Scientist: The target is a DUF5611 domain-containing protein from Ferroplasma, possibly a single domain of it: MRTYPVKKTIKINETYVMETLKSRNLEFQQEGDHIISSYPGLKKIELWTDGKKLYVETETDTQYSNPGETIKFFNNLLEALTGYTTKERKKLISK

The starting binder is this nanobody: QVQLVESGGGLVQAGGSLRLSCTASGRTISNDPMAWFRQAPGKERDRVSAISESGSSTWYHDSVKGRFTISRDNAKNTVYLQMNSLKPEDTAVYYCAASLLEFNFYLSYYDYWGQGTQVTVSS

The predicted pose of the binder on its target:
Amino acid sequence: MRTYPVKKTIKINETYVMETLKSRNLEFQQEGDHIISSYPGLKKIELWTDGKKLYVETETDTQYSNPGETIKFFNNLLEALTGYTTKERKKLISK
Amino acid sequence: QVQLVESGGGLVQAGGSLRLSCTASGRTISNDPMAWFRQAPGKERDRVSAISESGSSTWYHDSVKGRFTISRDNAKNTVYLQMNSLKPEDTAVYYCAASLLEFNFYLSYYDYWGQGTQVTVSS
């Protein structure tokens, strides 16, 4: 389970997560307060929030032949959900 | 700092077996896809096997299918490569690698690498 800080300018909740996935044309299912999606190269993307942080669990498809596109997608999704770029997230964790 | 440390290499006769271990420190690798690579003298580094975060998805290079088995013990922060029916062409330095997904600044699939462990298979 990965945990991400969310920028104070973002009101993170289940609706925000679902709208972010919809804007990227991703299908998802709700399982309680968890939102389950997928993408080529990621068999599962499980997302949930307590209203302050984003929680993420993934299951990688090791058979997928183009992991670079999957990685770009995942980092873009995290930026949209948290408001932090990959560089900013690295700095926050490195402290 | 994140470190991956391989162990279990050595000299073995053709047809023999070895088990490689890769233990991580400075990070819990249970969220990370992991892989084993190998590099023989004068050759490029090749991916041998890969394993997903939970271990539910695995991949094997055709040259090792049926002989090698990748596994993980997330409670021990460790990935294994069981190598059976070893051949002289398996002689290489074996590297453990982790993909962090979220910190891929260079579009490399694997962000952290071990120092490697030598495997030598004599005929």
């Amino acid at each position: 389970m990965r945990t991400y800080p969310v920028k104070k300018t973002i009101k993170i909740n289940e609706t925000y997560v679902m709208e972010t996935l919809k804007s990227r044309n991703l299908e998802f299912q709700q399982e309680g307060d968890h939102i389950i999606s997928s993408y080529p190269g990621l068999k599962k993307i499980e997302l949930w929030t307590d209203g302050k942080k984003l929680y993420v669990e993934t299951e990688t498809d090791t058979q997928y032949s183009n992991p670079g596109e999957t990685i770009k997608f995942f980092n873009n999704l995290l930026e949209a959900l948290t408001g932090y770029t990959t560089k900013e997230r690295k700095k926050l964790i490195s402290k | 700092q994140v470190q991956l440390v391989e162990s279990g290499g050595g000299l073995v006769q053709a047809g023999g077996s070895l088990r490689l271990s890769c233990t991580a420190s400075g990070r819990t690798i249970s969220n990370d896809p992991m892989a084993w690579f190998r590099q023989a003298p004068g050759k490029e580094r090749d991916r041998v096997s890969a394993i997903s975060e939970s271990g539910s998805s695995t991949w094997y290079h055709d040259s090792v299918k049926g002989r090698f088995t990748i596994s993980r013990d997330n409670a021990k922060n460790t990935v294994y490569l069981q190598m059976n029916s070893l051949k002289p062409e398996d002689t290489a330095v074996y590297y453990c690698a982790a993909s962090l997904l979220e910190f891929n600044f260079y579009l490399s699939y694997y962000d952290y690498w071990g120092q490697g462990t030598q495997v030598t298979v004599s005929s």

Where do they meet?

Colleague: With each chain numbered sequentially, the binder's CDR1 loop lies against target M1 and R2, and CDR2 follows the strand and loop from target T58 to Q63. CDR3 reaches target Y4 and a helical surface that includes P67, I71, F74 and K90. The structures are predictions, and every effect on binding comes from a computed assessment of the interface rather than a measurement.

Scientist: The first step is G55Q in CDR2, where the glycine only grazes target E59. What happens?

Colleague: The modelled interaction gets much weaker, and the binder has no reliable placement. That slight contact explains little, though the loop may need a backbone shape that glycine adopts easily.

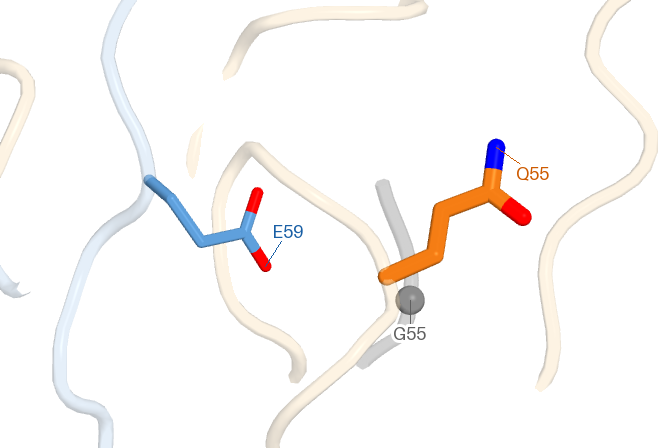
G55Q near target E59, with the old residue gray, the new one orange and the target blue, as in the other close-ups. The close-ups each come from a single predicted structure, whose polar contacts are dashed; a bond that most other predictions lack is treated as absent in the text.

Scientist: Next come I51V and F103S together. Binder I51 brushes target T62, while F103 in CDR3 rests against target K90 and I93.

Colleague: The predicted interaction gets stronger, and both mutations enter the parent sequence, the best design so far. V51 still brushes T62, and S103 lightly touches target I71, N75 and K90. Binder L101 gains packing against target T58, and binder E102 a backbone hydrogen bond to K90, while binder N104 leaves I71. Removing the ring may let CDR3 settle differently, but neither mutation can be credited alone.

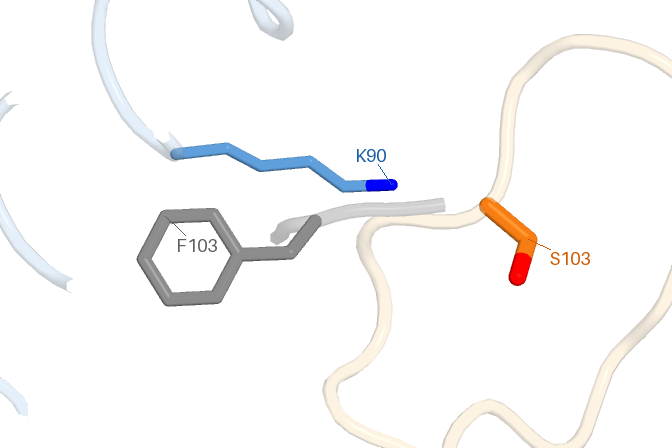
F103S beside target K90.

Scientist: What about N31S with S57D? Binder N31 packs and hydrogen-bonds with target M1 and R2. S57 in CDR2 sits against target T62, bonding to its side chain and backbone.

Colleague: Together they make the modelled interaction far weaker, leaving no trustworthy pose. Serine may cover M1 and R2 less well, and aspartate brings negative charge near target E59 and D61. Either could be responsible.

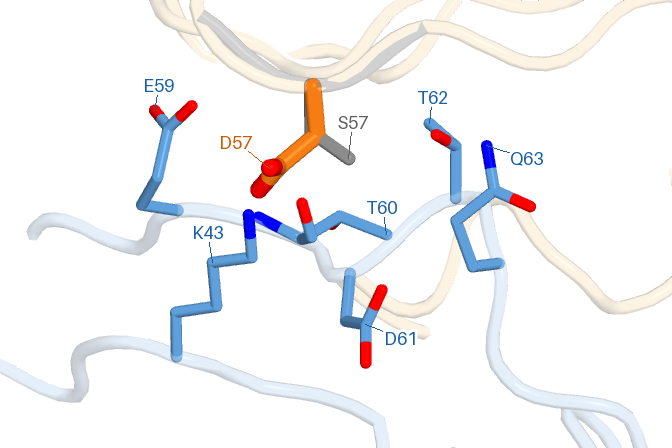
S57D with target K43 and the stretch from E59 to Q63.

Scientist: In CDR3, S99D comes with S103E. S99 just reaches target R2, and S103 has those light contacts with target I71, N75 and K90.

Colleague: Predicted binding is much weaker, and the binder's position becomes uncertain. Acids might seem suited to R2 and K90, but two more around binder E102 may repel one another or be costly to bury.

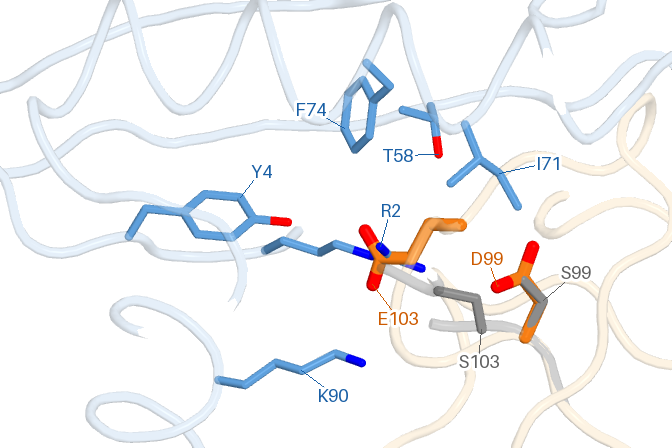
S99D and S103E among target residues including R2, I71 and K90.

Scientist: And S57Y alone, replacing the serine that hydrogen-bonds to target T62?

Colleague: The modelled interaction weakens sharply. Y57 makes no lasting target contact, binder S52 stops packing against target T60, and the hydrogen bonds from binder S56 to target E59 and binder T58 to target Q63 disappear. The ring is probably too bulky for CDR2 to lie close to the target.

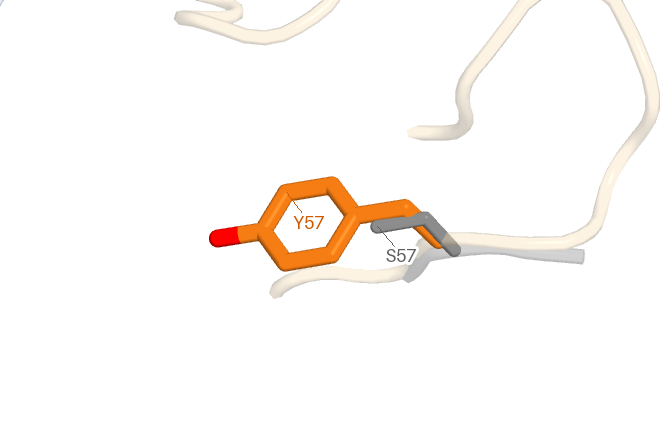
S57Y, with no target residue near enough to be drawn.

Scientist: Y109L changes a CDR3 tyrosine that lies on target P67 and I71. How does leucine fare?

Colleague: It gives a weaker predicted interaction. L109 keeps P67 but loses I71, and binder L100 loses its backbone hydrogen bond to target R2. Leucine may be too short to span this helical patch.

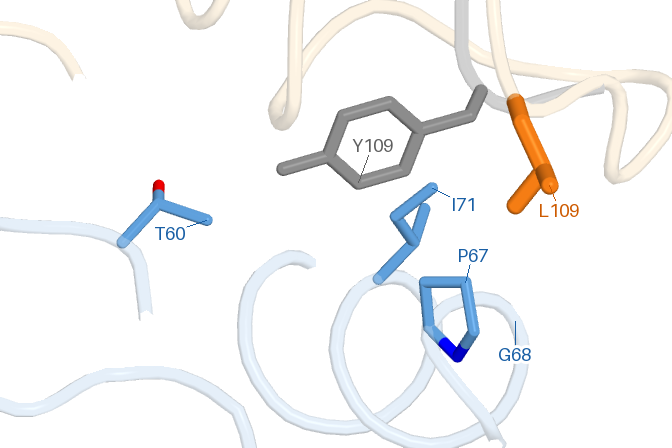
Y109L with target T60, P67, G68 and I71.

Scientist: Then there is L100S, also in CDR3. The leucine's contact is that backbone bond to target R2.

Colleague: Here the modelled interaction gets stronger, so S100 joins the parent sequence. The backbone bond remains, and binder E102 gains a salt bridge to R2 plus packing against target Y4 and L78. The benefit looks indirect: a small polar residue may let the loop position E102 better.

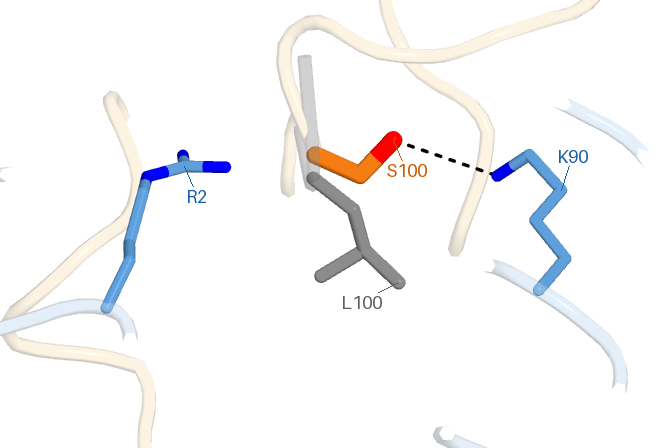
L100S with target R2 and K90.

Scientist: What does Y109E do, putting an acid where the ring covers target P67 and I71?

Colleague: Predicted strength is about the same, and the parent sequence keeps tyrosine. E109 packs against both residues, presumably through its methylene groups. Set beside leucine, this suggests that touching both matters more than being aromatic.

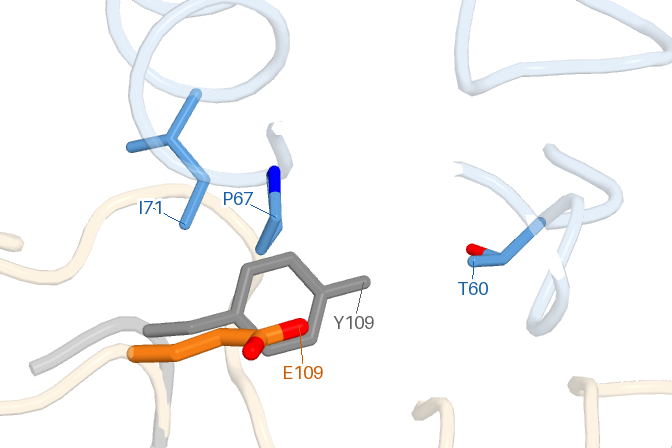
Y109E alongside target T60, P67 and I71.

Scientist: Now E53N in CDR2. The glutamate lies along target T58, E59 and T60, hydrogen-bonding to both threonines and the T60 backbone, with its charge close to that of E59.

Colleague: The computed interaction becomes much weaker. N53 bonds to both threonine backbones and the T60 side chain, but the packing is gone. Binder S54 also loses its backbone bond to E59, and binder L101 comes off target T58. Glutamate's reach and fit apparently outweigh any repulsion.

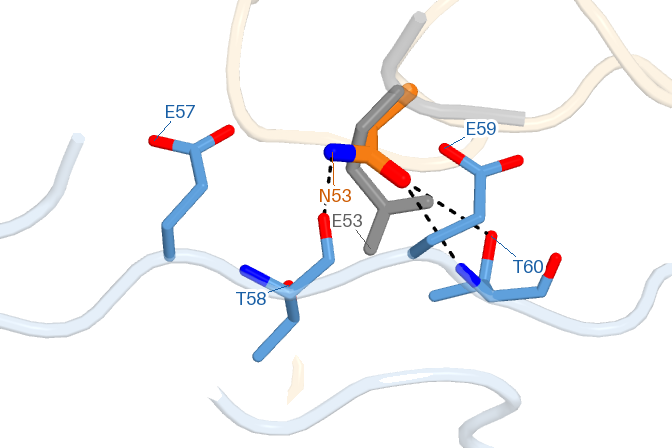
E53N against target E57, T58, E59 and T60.

Scientist: How about Y109R, again replacing the tyrosine on target P67 and I71?

Colleague: That leaves the modelled interaction far weaker, with no dependable pose. Since glutamate is tolerated, the trouble may be arginine's positive charge or its greater length.

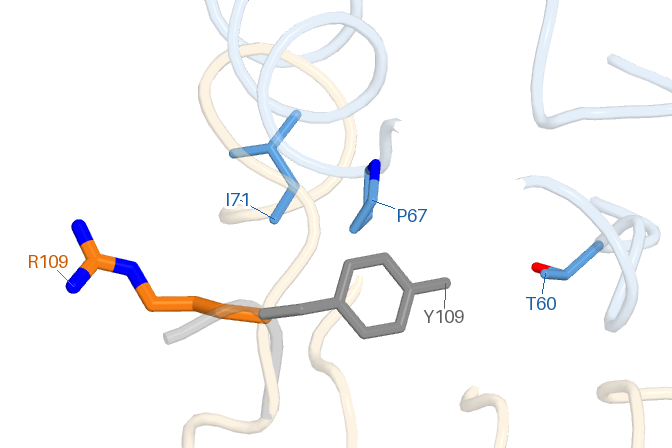
Y109R near target T60, P67 and I71.

Scientist: E53V puts a hydrophobic side chain in place of the glutamate bonded to target T58 and T60. What follows?

Colleague: A much weaker predicted interaction, and no convincing placement. Valine's side chain cannot hydrogen-bond, and like asparagine it is shorter than glutamate. The position seems to need both length and polarity.

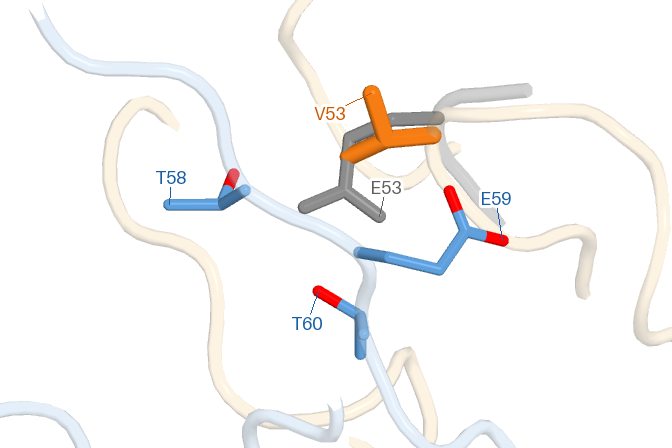
E53V beside target T58, E59 and T60.

Scientist: Y112V is at the end of CDR3, where the tyrosine has no consistent target contact.

Colleague: The modelled interaction gets weaker. V112 has no steady contact either, and binder R27 no longer sits near the like charge of target R2. These contacts don't explain the result; perhaps tyrosine supports the loop's shape.

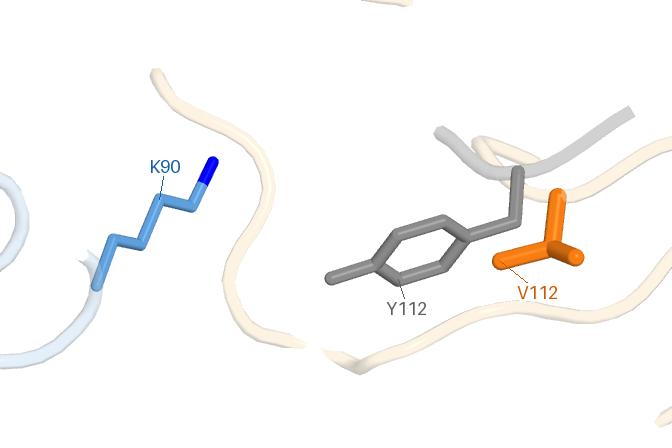
Y112V with target K90.

Scientist: What about L101G? This CDR3 leucine nestles among target R2, T58 and F74.

Colleague: Predicted binding weakens greatly. Glycine only skims target R2, F74 and N75, while binder E102 loses its R2 salt bridge and its packing against target L78. Leucine probably fills a hollow between strand and helix and steadies its neighbour.

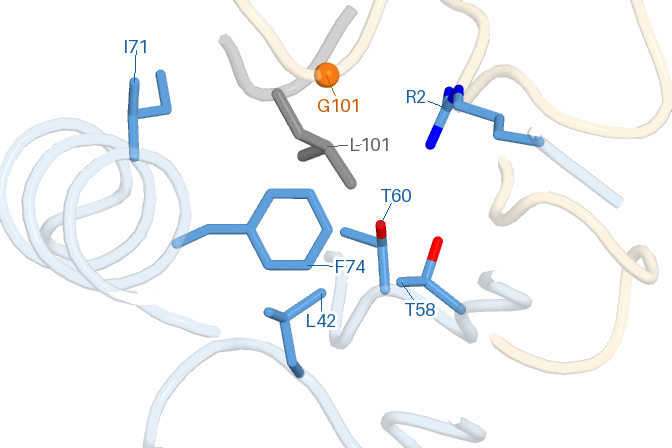
L101G among target residues including R2, T58 and F74.

Scientist: Back in CDR2, S57L replaces the hydroxyl bonded to target T62 with a nonpolar branch.

Colleague: The interaction is much weaker in the model, which finds no reliable pose. Like tyrosine, leucine suggests a tight spot suited to a small hydrogen-bonding residue, and the paired aspartate mutation is consistent with that residue being neutral.

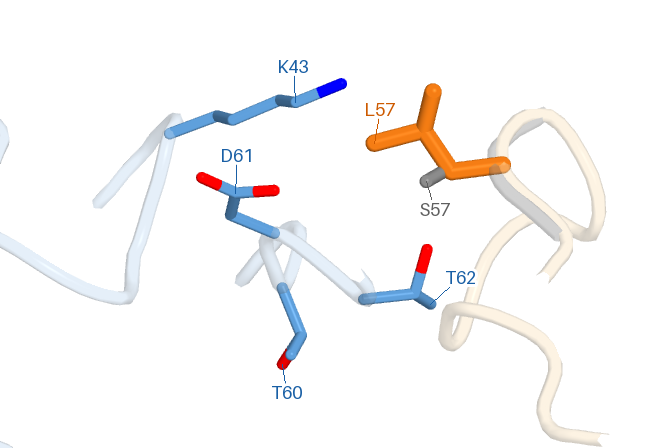
S57L with target K43, T60, D61 and T62.

Scientist: And L101E, with an acid replacing the leucine that contacts target R2, T58 and F74?

Colleague: The modelled interaction gets far weaker. E101 forms a salt bridge with R2 and both bonds to and packs against target Y4, but binder E102 loses those very contacts. The new acid seems to take over its neighbour's partners while abandoning the hydrophobic hollow.

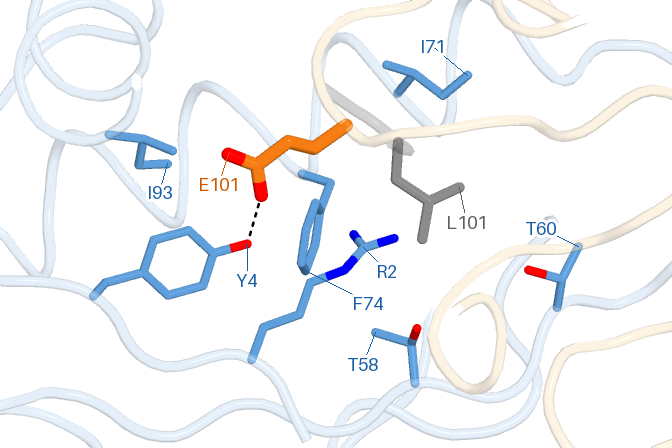
L101E amid target residues including R2, Y4, T58 and F74.

Scientist: S54R changes a CDR2 serine that hydrogen-bonds to target E59 through both side chain and backbone. What is the effect?

Colleague: It strengthens the predicted interaction and is carried into the parent sequence. R54 keeps the backbone bond, lies against E59 and forms a salt bridge with target E57. Binder S56 adds a hydrogen bond to target K43, plus a backbone bond and packing with E59. A long positive side chain likely suits this acidic strand.

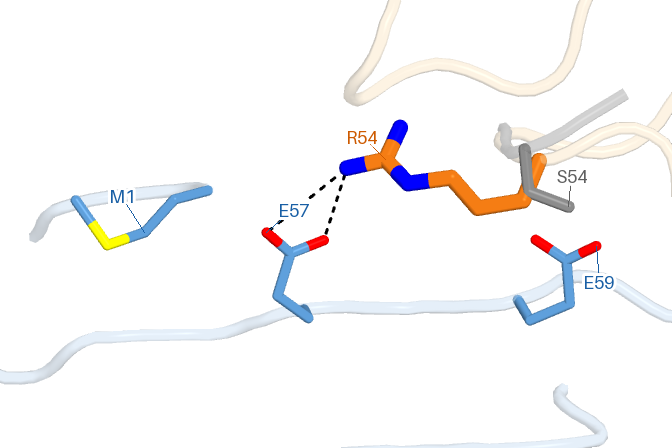
S54R with target M1, E57 and E59.

Scientist: L101Y puts an aromatic ring where leucine meets target R2, T58 and F74.

Colleague: Modelled binding gets weaker. Y101 packs against target R2, L42, I71 and F74 and hydrogen-bonds to target T60. Binder E102 gains contact with target K90, but loses its R2 salt bridge and its packing against target Y4 and F74. The ring may displace it. Glycine, glutamate and tyrosine all cost that bridge, suggesting that leucine best accommodates E102.

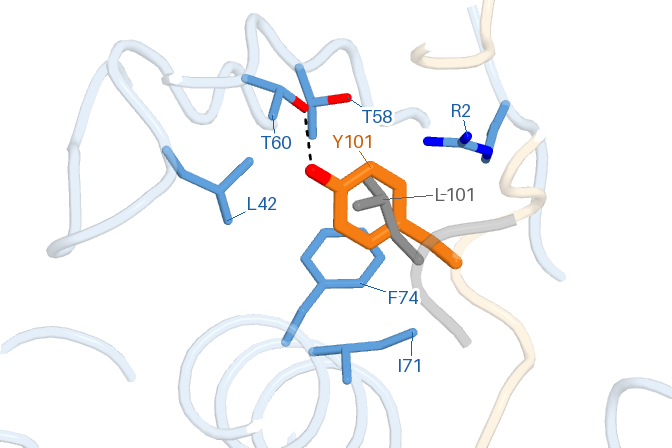
L101Y surrounded by target R2, L42, T58, T60, I71 and F74.

Scientist: What of S52G with T58V in CDR2? Binder S52 bonds to target E59 and rests on E59 and T60, while binder T58 bonds through its backbone to target T62 and Q63.

Colleague: The pair weakens the modelled interaction. G52 merely grazes T62, and V58 grazes T62 and Q63. Binder R47 and S57 gain bonds to the target backbone at T62 and T60 respectively, and binder E53 is no longer near the charge of E59. However, binder R54 loses its backbone bond to E59, and binder S56 its bond to target K43. CDR2 seems to shift, though the two mutations' roles can't be separated.

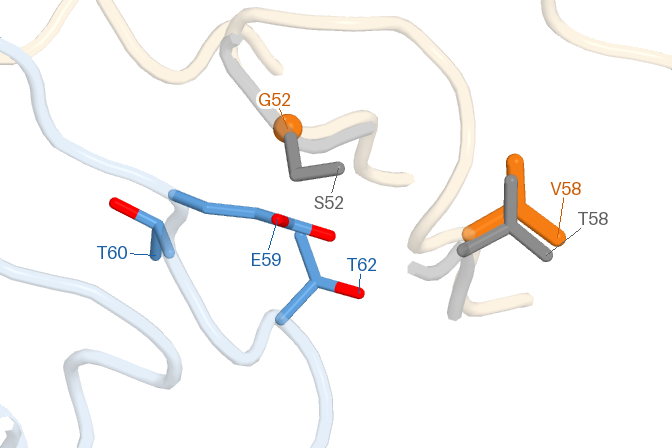
Binder mutations S52G and T58V with target E59, T60 and T62.

Scientist: W59L swaps out the CDR2 tryptophan lying against target T62 and Q63. Does that matter?

Colleague: The predicted interaction is essentially unchanged, so the parent sequence keeps tryptophan. L59 packs against the same two residues, which suggests the large ring is dispensable.

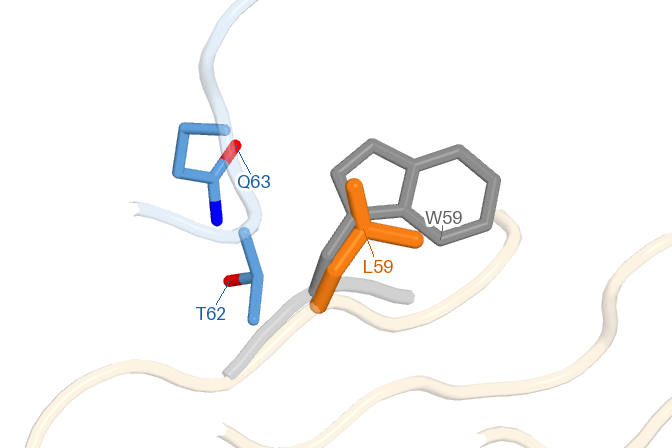
W59L beside target T62 and Q63.

Scientist: Which design comes out best overall?

Colleague: The one carrying I51V, S54R, L100S and F103S. Its modelled interaction is much stronger than the starting binder's, and its interface is predicted with confidence: QVQLVESGGGLVQAGGSLRLSCTASGRTISNDPMAWFRQAPGKERDRVSAVSERGSSTWYHDSVKGRFTISRDNAKNTVYLQMNSLKPEDTAVYYCAASSLESNFYLSYYDYWGQGTQVTVSS

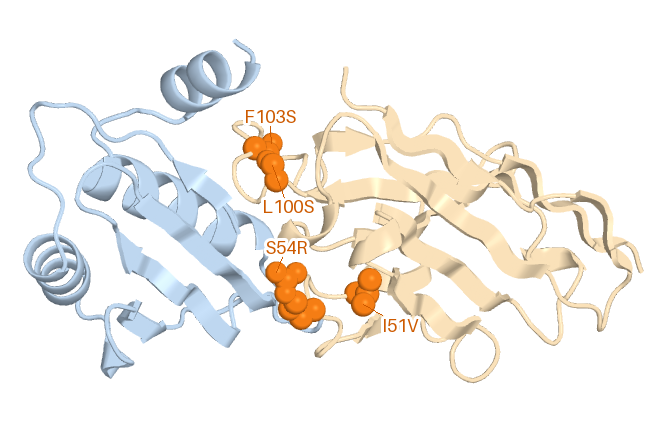
The final complex, with the target pale blue, the binder pale orange and the side chains that differ from the start as orange spheres.

Scientist: So what does this target want from a binder?

Colleague: The predictions favor a CDR2 that lies close along target E57 to Q63. That means a long polar glutamate at binder position 53, arginine at 54 to reach target E57, and a small serine at 57 against target T62, supported by hydrogen bonds from binder S52, S56 and T58.

In CDR3 they favor a medium hydrophobic leucine at 101, with E102 free to pair with target R2 and R89 and pack against Y4, F74 and L78. Serine suits binder position 100, and possibly 103, where it arrives together with I51V. Binder position 109 should cover both target P67 and I71. In CDR1, N31 and D32 hold the target's N-terminus, though neither is tested alone.

They argue against bulk at binder position 57, shorter residues at 53, arginine or leucine at 109, and adding acids at 99 and 103 together. Binder G55 and Y112 are worth keeping despite making little or no contact. New contacts are also a poor trade in these predictions when they cost a neighbour such as E102 its own.